Substitutions in a nanobody against a Helicobacter thioesterase domain

A glutamine at the end of a target helix, offering both its side chain and its backbone for hydrogen bonds, marked the site studied here. The target was a thioesterase domain-containing protein from Helicobacter, and the binder was a nanobody. All structures and binding effects below were computed, not measured.

Target sequence: MYQTRIYYEDTDCGGIVYHSNYLKYCERARSEWFFSQGILPQQNNIGFVVKNMTLDFLSPAKLGDLLTIHTEILEQKNVSITLKQTILRDSLQKNSLEKSDSKPIFTAIITLVCLESTTQRITKIPQWAKEIFQISH

Starting nanobody, numbered sequentially along the chain: QVQLVESGGGLVQAGGSLRLSCAASGSISNANNMGWYRQAPGKQRELVAAILLRGIIIYADSVKGRFTLSRDNAKNTVYLQMNSLKPEDTAVYYCNVYRGTSYWGQGTQVTVSS

The two are predicted to dock like this:
Amino acid sequence: MYQTRIYYEDTDCGGIVYHSNYLKYCERARSEWFFSQGILPQQNNIGFVVKNMTLDFLSPAKLGDLLTIHTEILEQKNVSITLKQTILRDSLQKNSLEKSDSKPIFTAIITLVCLESTTQRITKIPQWAKEIFQISH
Amino acid sequence: QVQLVESGGGLVQAGGSLRLSCAASGSISNANNMGWYRQAPGKQRELVAAILLRGIIIYADSVKGRFTLSRDNAKNTVYLQMNSLKPEDTAVYYCNVYRGTSYWGQGTQVTVSS
């Protein structure tokens, strides 16, 4: 699981996280599966790109919130992988009467496809990536 | 500070074998990831094999079944046994240790002639 703090740069003029930034946090979370092992997620001319996403924006995040991104594998095929990414919020400025709980503020179903980076052609997920998915799951 | 010394490179005929060694010294433990990358002239450095978390070993698909990575934790040394070598395996082979960041050796040349 990956965590990030919300800073000024993450928020819009309305004081909440601009909706597209949730996708950046999701990308960082799944990239950290590789980086935590010292391995680039683009390796040996193989990389992953988003094929499609289904997104639910459930609650806004604000300056100072700590977000936790959970990533689980829903399906792994020969050339693609489908993930569920869930974002939980822990607010720095909680009301003293509020019960602290971690309800999802954002969910995504994301399908990534494996590409050969120089040709942009779909290719088989390599063994090294499959093993990292296994470790991280 | 981590220091890496590679050895075992050389010239070999296609179909032959070589064994590379990488000894690590300095602030390293057996929990750190270790492995091998290679770079041919004009190409990007590519992953060959690595030992990851919990001893999981990964291989590039191009070397799987031909190369075997092993580790001697007592000596902080990783070995790459390279069998059935092909001309396309010709490259400088670099030892890598990951500990929050990557440390690299100076490289050892492997040349596979047809």

Each round altered the template, meaning the best design so far. Substituted residues belong to the binder, and the partners they touch belong to the target.

Round 1 tested Leu52Ala in CDR2, where leucine packed against the target's Gln37, Ile132 and Ile135. The variant was predicted to fall far short of the template. No reliable binding mode emerged, probably because a methyl group was too small to cover this largely nonpolar patch.

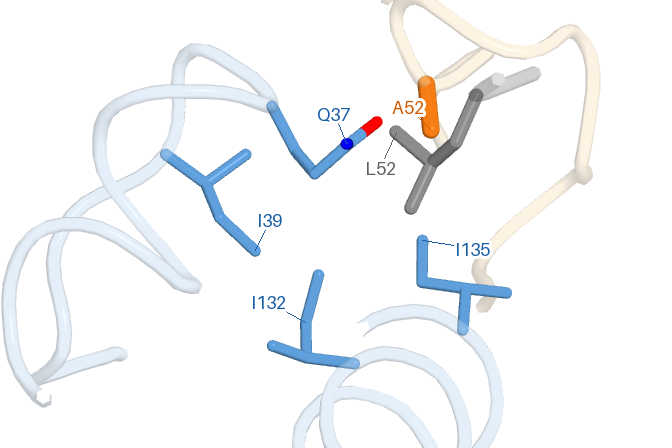
Leu52Ala near the target's Gln37, Ile132 and Ile135, with the old side chain gray, the new one orange and target residues blue. Here and below, any dashes link polar atoms that lie close in one sampled model; the discussion ignores those that don't recur across predictions.

Round 2 combined Asn33Ser, Leu52Val and Tyr98Ile. Asn33 in CDR1 hydrogen-bonded to the side chain and backbone of Gln37, while Tyr98 in CDR3 bonded to the Phe35 backbone and lay against Gln37 and Gly38. The set amounted to a large loss in predicted binding. The complex could not be modelled with confidence, and no single substitution could be blamed.

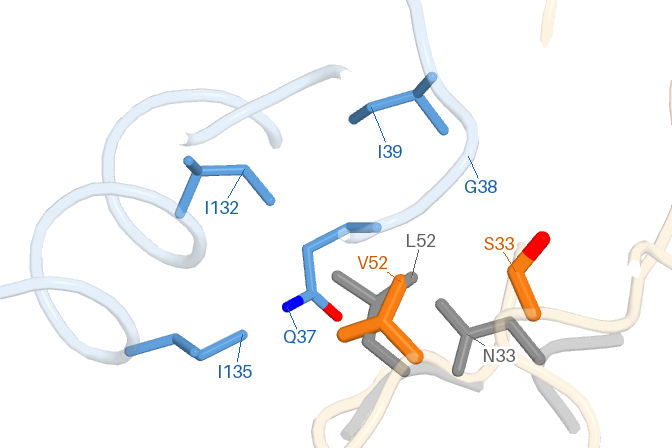
Leu52Val and Asn33Ser near the target's Gln37, Ile132 and Ile135.

Round 3 joined Leu52Pro with Ile58Met and Tyr59Pro. In CDR2, Ile58 rested on Ile39, Trp128 and Glu131, and the Tyr59 backbone bonded to Gln127. This variant was a far weaker predicted binder, with no dependable placement. Proline restricts the backbone and lacks an amide hydrogen, so two of them may have distorted CDR2.

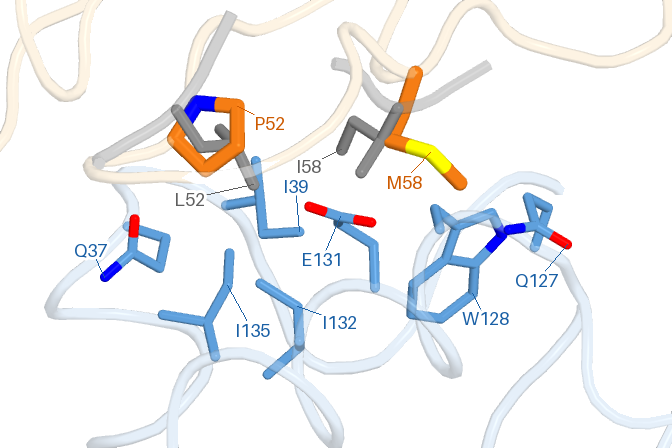
Ile58Met and Leu52Pro near the target's Trp128, Glu131 and Ile132.

Round 4 made Leu52Ile alone, at the contact with Gln37, Ile132 and Ile135. The complex was predicted to form more readily, and this variant became the template. Ile52 kept Gln37 and Ile135 but lost Ile132, and the binder's Ile56 lost Ile135. The contacts did not explain the gain, though branching nearer the backbone may have steadied the loop while preserving nonpolar bulk.

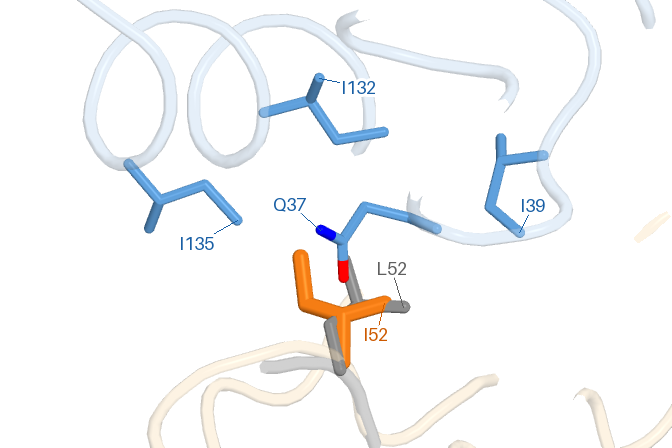
Leu52Ile near the target's Gln37, Ile132 and Ile135.

Round 5 paired Asn33Asp with Leu53Pro. Both original residues hydrogen-bonded to Gln37, Leu53 through its backbone, and Leu53 also touched Ile135. The pair was classed as strongly reducing predicted affinity. No credible complex resulted, perhaps because aspartate and proline each remove a hydrogen-bond donor.

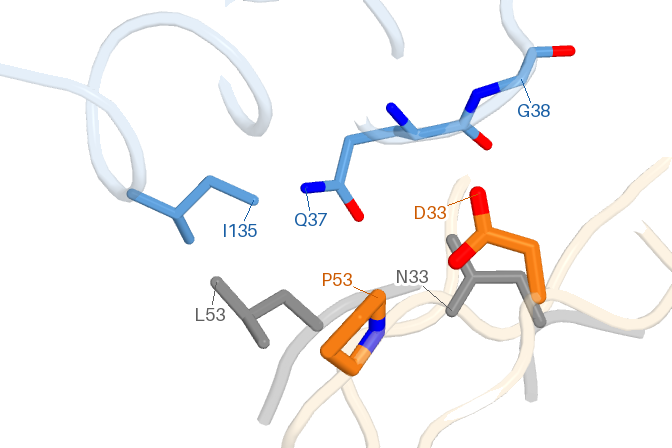
Asn33Asp and Leu53Pro laid onto the earlier design's pose, near the target's Gln37 and Ile135.

Round 6 introduced Ile52Pro and Ile56Leu, replacing side chains that met Gln37 and Ile135, and Glu131, respectively. The variant was expected to bind much less strongly than the template. Its position was uncertain, and proline seemed the likelier culprit, although it was not tested alone.

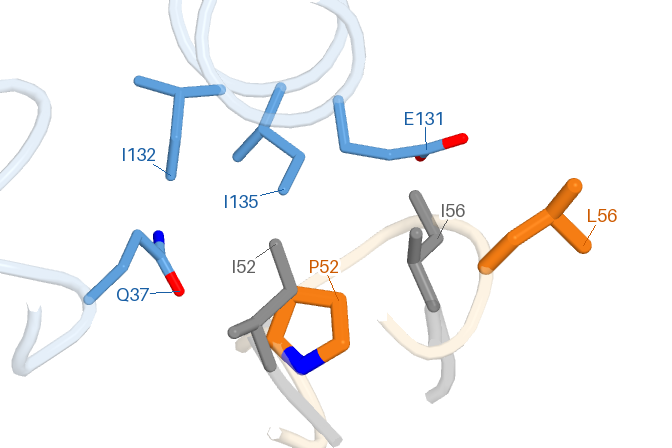
Ile52Pro and Ile56Leu near the target's Gln37, Glu131 and Ile135.

Round 7 coupled Ile52Tyr with Tyr98Ala, changing two residues that packed on Gln37. This binder badly underperformed the template in the prediction. No trustworthy arrangement was found, which could reflect crowding at position 52, lost surface at 98, or both.

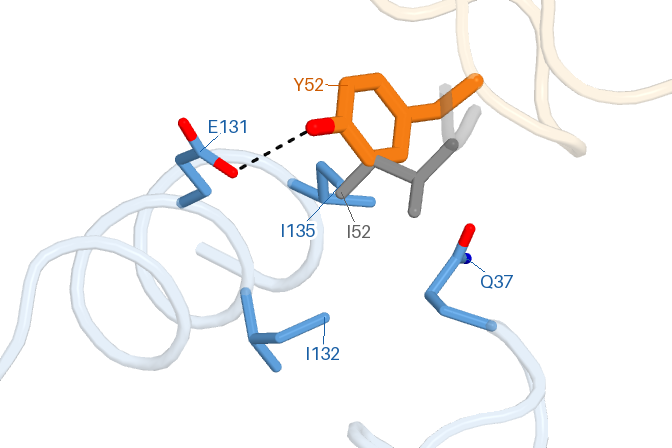
Ile52Tyr near the target's Gln37, Ile132 and Ile135.

Round 8 tested Arg54Gln in CDR2, where arginine lay against Ile135. The substitution was a loss for predicted binding. Gln54 only grazed Ile135, suggesting that arginine's reach or charge had helped in this template.

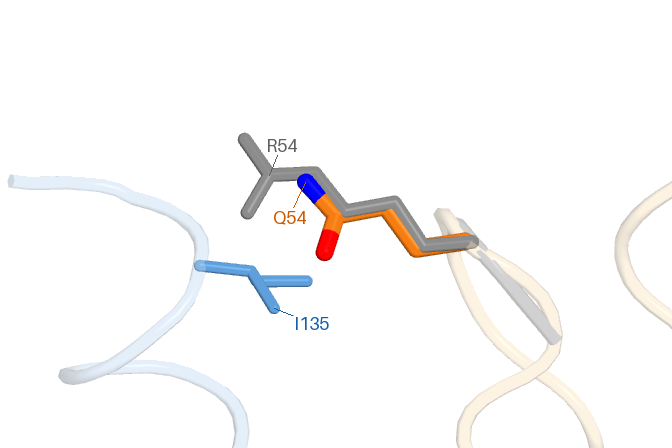
Arg54Gln beside the target's Ile135.

Round 9 made Asn33Gln, lengthening the residue that bonded twice to Gln37. The variant was a much weaker binder in the model. Gln33 kept only the bond to the Gln37 backbone and packed on Gln37 and Ile39. The binder's Asn32 gained a bond to the Ser36 backbone, while Tyr98 lost its bond to Phe35. The extra methylene probably exceeded the available room.

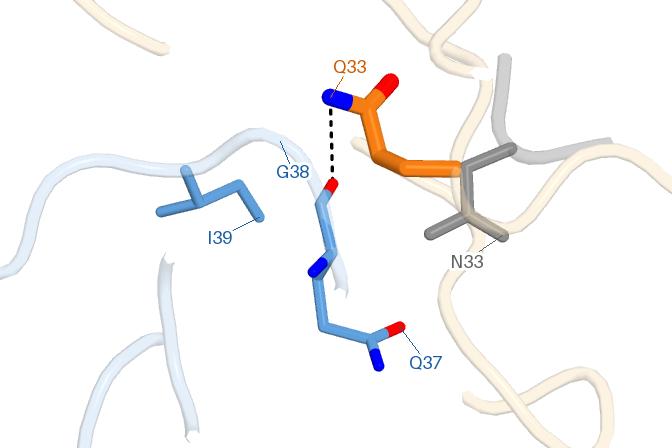
Asn33Gln near the target's Gln37, Gly38 and Ile39.

Round 10 combined Ile56His with Tyr98Ala, at the contacts with Glu131 and with Phe35, Gln37 and Gly38, respectively. The complex was predicted to form far less readily. Its geometry remained unresolved; loss of the tyrosine ring, shared with round 7, was one possible cause.

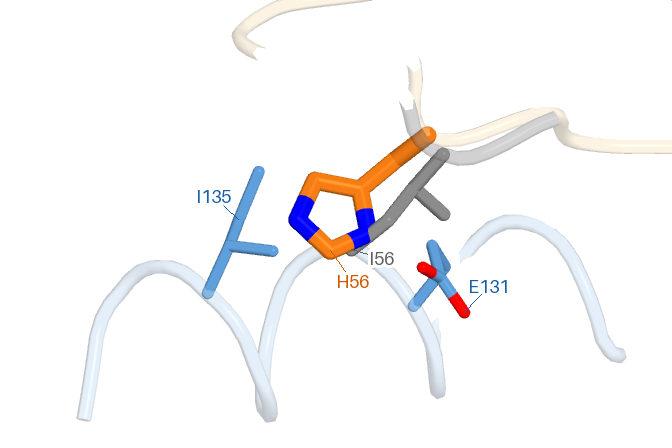
Ile56His near the target's Glu131 and Ile135.

Round 11 introduced Ile52His, Arg54Tyr and Ile57Tyr. Ile52 and Arg54 both touched Ile135, and the Ile57 backbone bonded to Gln127. The combination proved sharply affinity-reducing in the calculation. No convincing fit appeared, possibly because CDR2 could not accommodate three new rings.

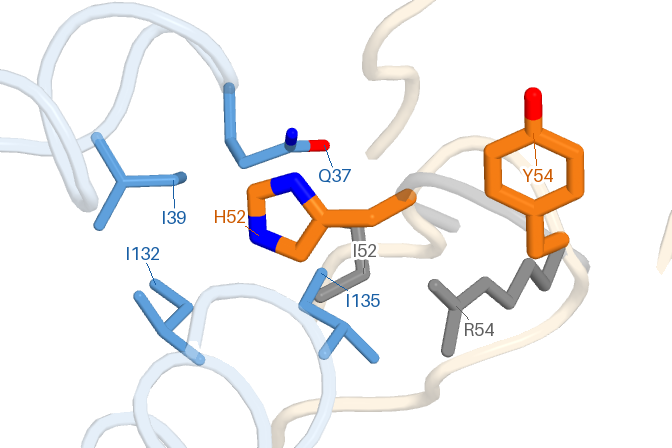
Arg54Tyr and Ile52His laid onto the earlier design's pose, near the target's Gln37 and Ile135.

Round 12 paired Asn33Ser with Leu53Met, revisiting the two residues hydrogen-bonded to Gln37. The variant was predicted to bind more strongly than the template, and both substitutions were carried forward. Ser33 kept only the bond to the Gln37 backbone, while Met53 retained leucine's contacts and added packing on Gln37. Elsewhere, Arg54 gained a bond to the Ile135 backbone and Tyr98 packed on Ser36, but the Ile57–Gln127, Ile58–Ile39 and Tyr98–Phe35 contacts disappeared. A smaller residue and a more flexible one may together have fitted Gln37 better.

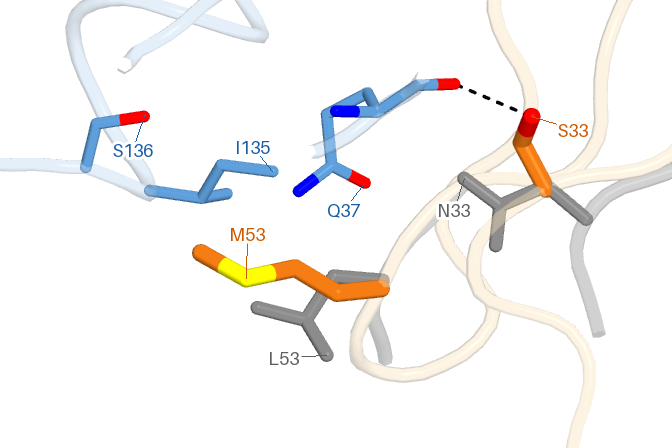
Leu53Met and Asn33Ser near the target's Gln37, Ser36 and Ile135.

Round 13 tested Met53Lys and Ile58Thr. Met53 packed on Gln37 and Ile135, and Ile58 on Trp128 and Glu131. The modelled binder performed far below the template. Lys53 lost the packing on Gln37, whereas Thr58 kept its neighbours and added bonds to the Gln127 and Trp128 backbones. Ile52 reached Glu131, and the binder's Asp61 left Pro126. The new bonds may not have repaid the cost of placing a hydroxyl against tryptophan, although the lysine could also have contributed.

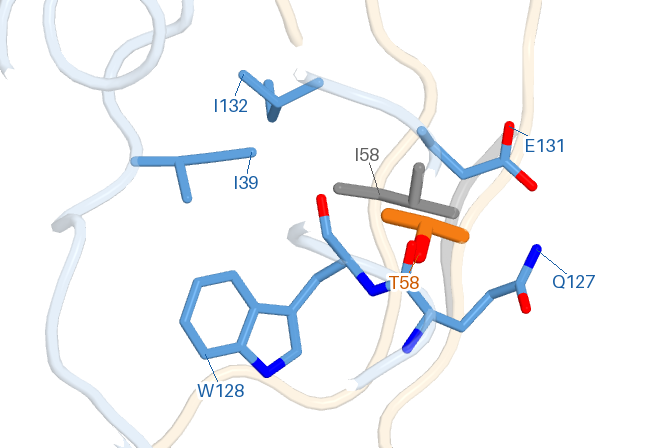
Ile58Thr near the target's Gln127, Trp128 and Glu131.

Round 14 made Tyr98His, where tyrosine covered Ser36, Gln37 and Gly38. The change counted against predicted binding. His98 no longer reached Ser36, although the binder's Tyr37 gained a bond to the target's Gly38 backbone. The smaller, more polar ring probably covered this turn less well.

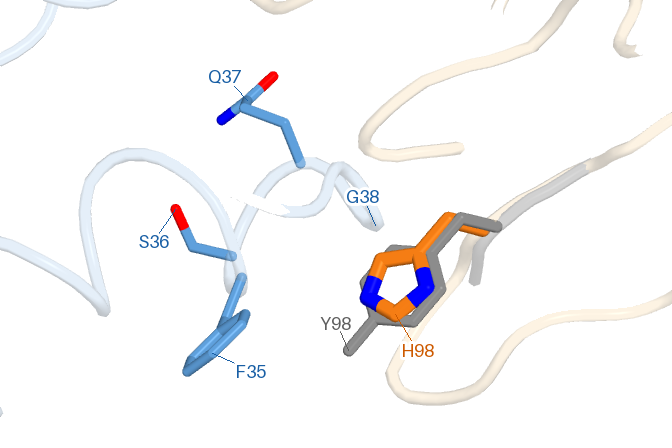
Tyr98His near the target's Ser36, Gln37 and Gly38.

Round 15 combined Asn32Thr, Ser33Thr and Tyr98Gln. Asn32 brushed Ser36 and Gln37, Ser33 bonded to the Gln37 backbone, and Tyr98 spanned Ser36 to Gly38. The result was a far poorer predicted binder. Thr32 only skimmed Ser36, Thr33 kept the bond and pressed on Gln37, and Gln98 touched only Gly38. Ile58 regained Ile39, but Arg54 lost Ile135 entirely. Added bulk at 33 and lost coverage at 98 were both plausible causes.

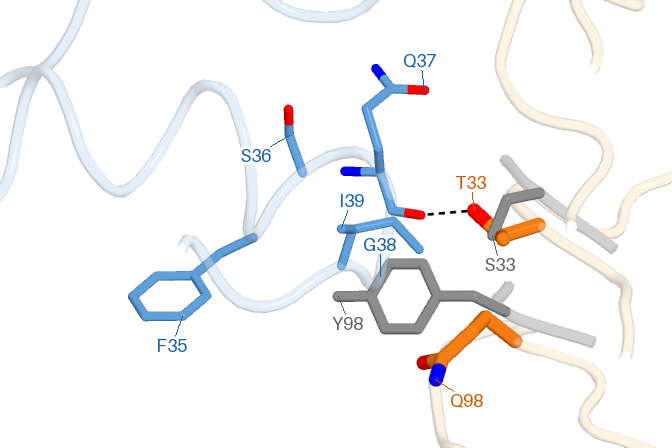
Tyr98Gln and Ser33Thr near the target's Ser36, Gln37 and Gly38.

Round 16 introduced Ile56Val, Tyr59Asp and Tyr98Leu. Ile56 now touched Glu131 and Ile135, the Tyr59 backbone bonded to Gln127, and Tyr98 covered the turn. Complex formation was computed to be much less favorable. No firm placement was obtained, and the loss of two aromatic rings may have contributed.

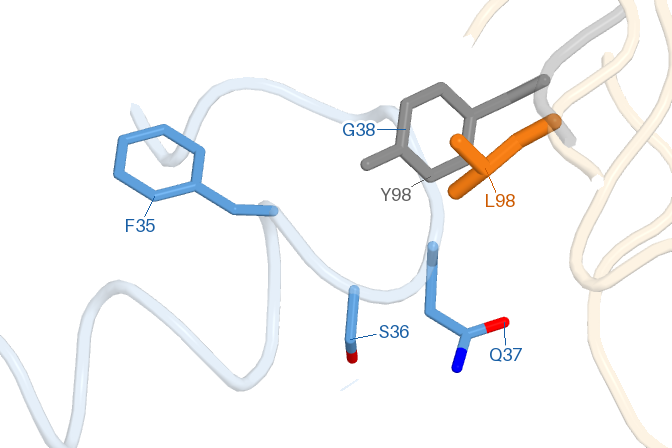
Tyr98Leu near the target's Ser36, Gln37 and Gly38.

Round 17 tested Ile56Asp, Ile58Trp and Tyr98Ser, altering the contacts with Glu131 and Ile135, with Trp128 and Glu131, and with the turn, respectively. The set was classed as severely lowering predicted affinity. The binder had no well-defined position. Repulsion between Asp56 and the target's Glu131, crowding at 58 and lost coverage at 98 were all possible.

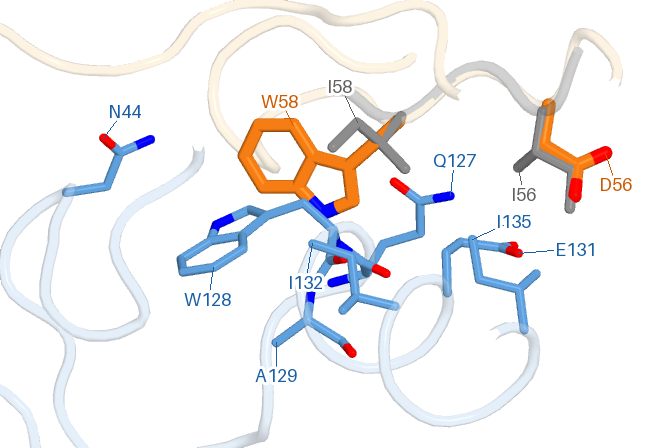
Ile58Trp and Ile56Asp laid onto the earlier design's pose, near the target's Trp128, Glu131 and Ile135.

Round 18 combined Met53Arg, Arg54Lys and Ile56Thr. All three original residues packed on Ile135; Met53 also engaged Gln37, Arg54 bonded to the Ile135 backbone, and Ile56 touched Glu131. The variant was expected to bind more strongly than the template, and all three substitutions were retained. Arg53 kept its backbone bond to Gln37, though not the packing there, and both packed on Ile135 and bonded to its backbone. Lys54 made only glancing contact, and Thr56 kept both partners. Arg53 appeared to take over the role of Arg54, but no substitution was isolated.

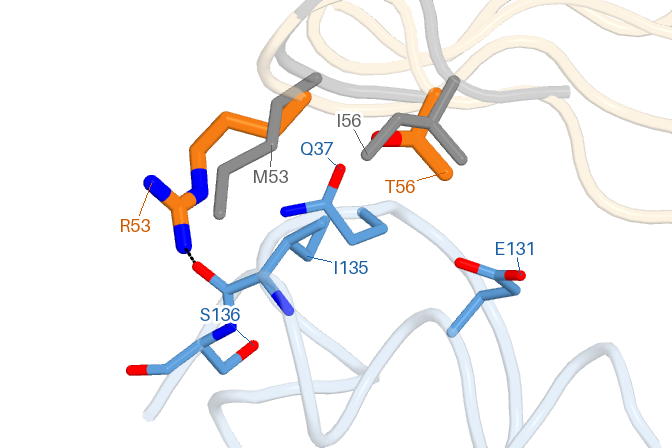
Met53Arg and Ile56Thr near the target's Gln37, Glu131 and Ile135.

This variant was the best overall. It carried Asn33Ser, Leu52Ile, Leu53Arg, Arg54Lys and Ile56Thr, and was predicted to bind far better than the starting nanobody, with a confidently modelled interface.

Final sequence: QVQLVESGGGLVQAGGSLRLSCAASGSISNANSMGWYRQAPGKQRELVAAIIRKGTIIYADSVKGRFTLSRDNAKNTVYLQMNSLKPEDTAVYYCNVYRGTSYWGQGTQVTVSS

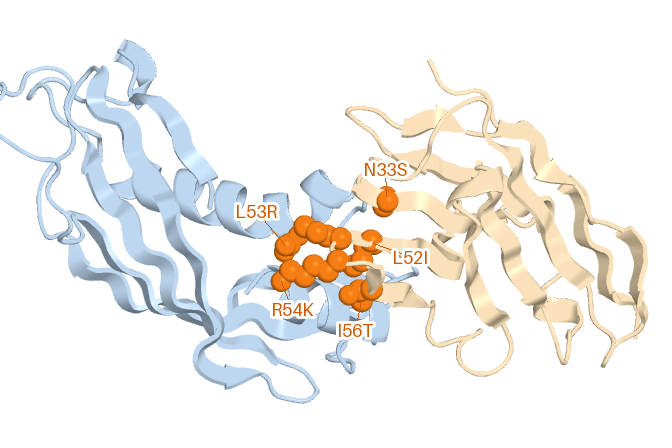
The final complex, with the target pale blue, the binder pale orange and side chains that differ from the start shown as orange spheres.

Overall, the predictions favored a binder that engaged the target's Gln37 and Ile135 together. They favored a small hydrogen-bonding residue at binder position 33, isoleucine at 52, an arginine at 53 or 54 reaching Ile135, and tyrosine at 98 over Gln37 and Gly38. Isoleucine or threonine suited position 56, while Ile58 covered Trp128, with support only from combined substitutions. The untested framework residues Leu47, Asp61 and Lys64 completed the interface, with Asp61 forming a salt bridge to the target's Lys124. The predictions disfavored alanine at 52, glutamine at 33 or 54, and histidine at 98. Less certainly, because these changes came in groups, they also argued against prolines or new rings in CDR2 and nonaromatic residues at 98.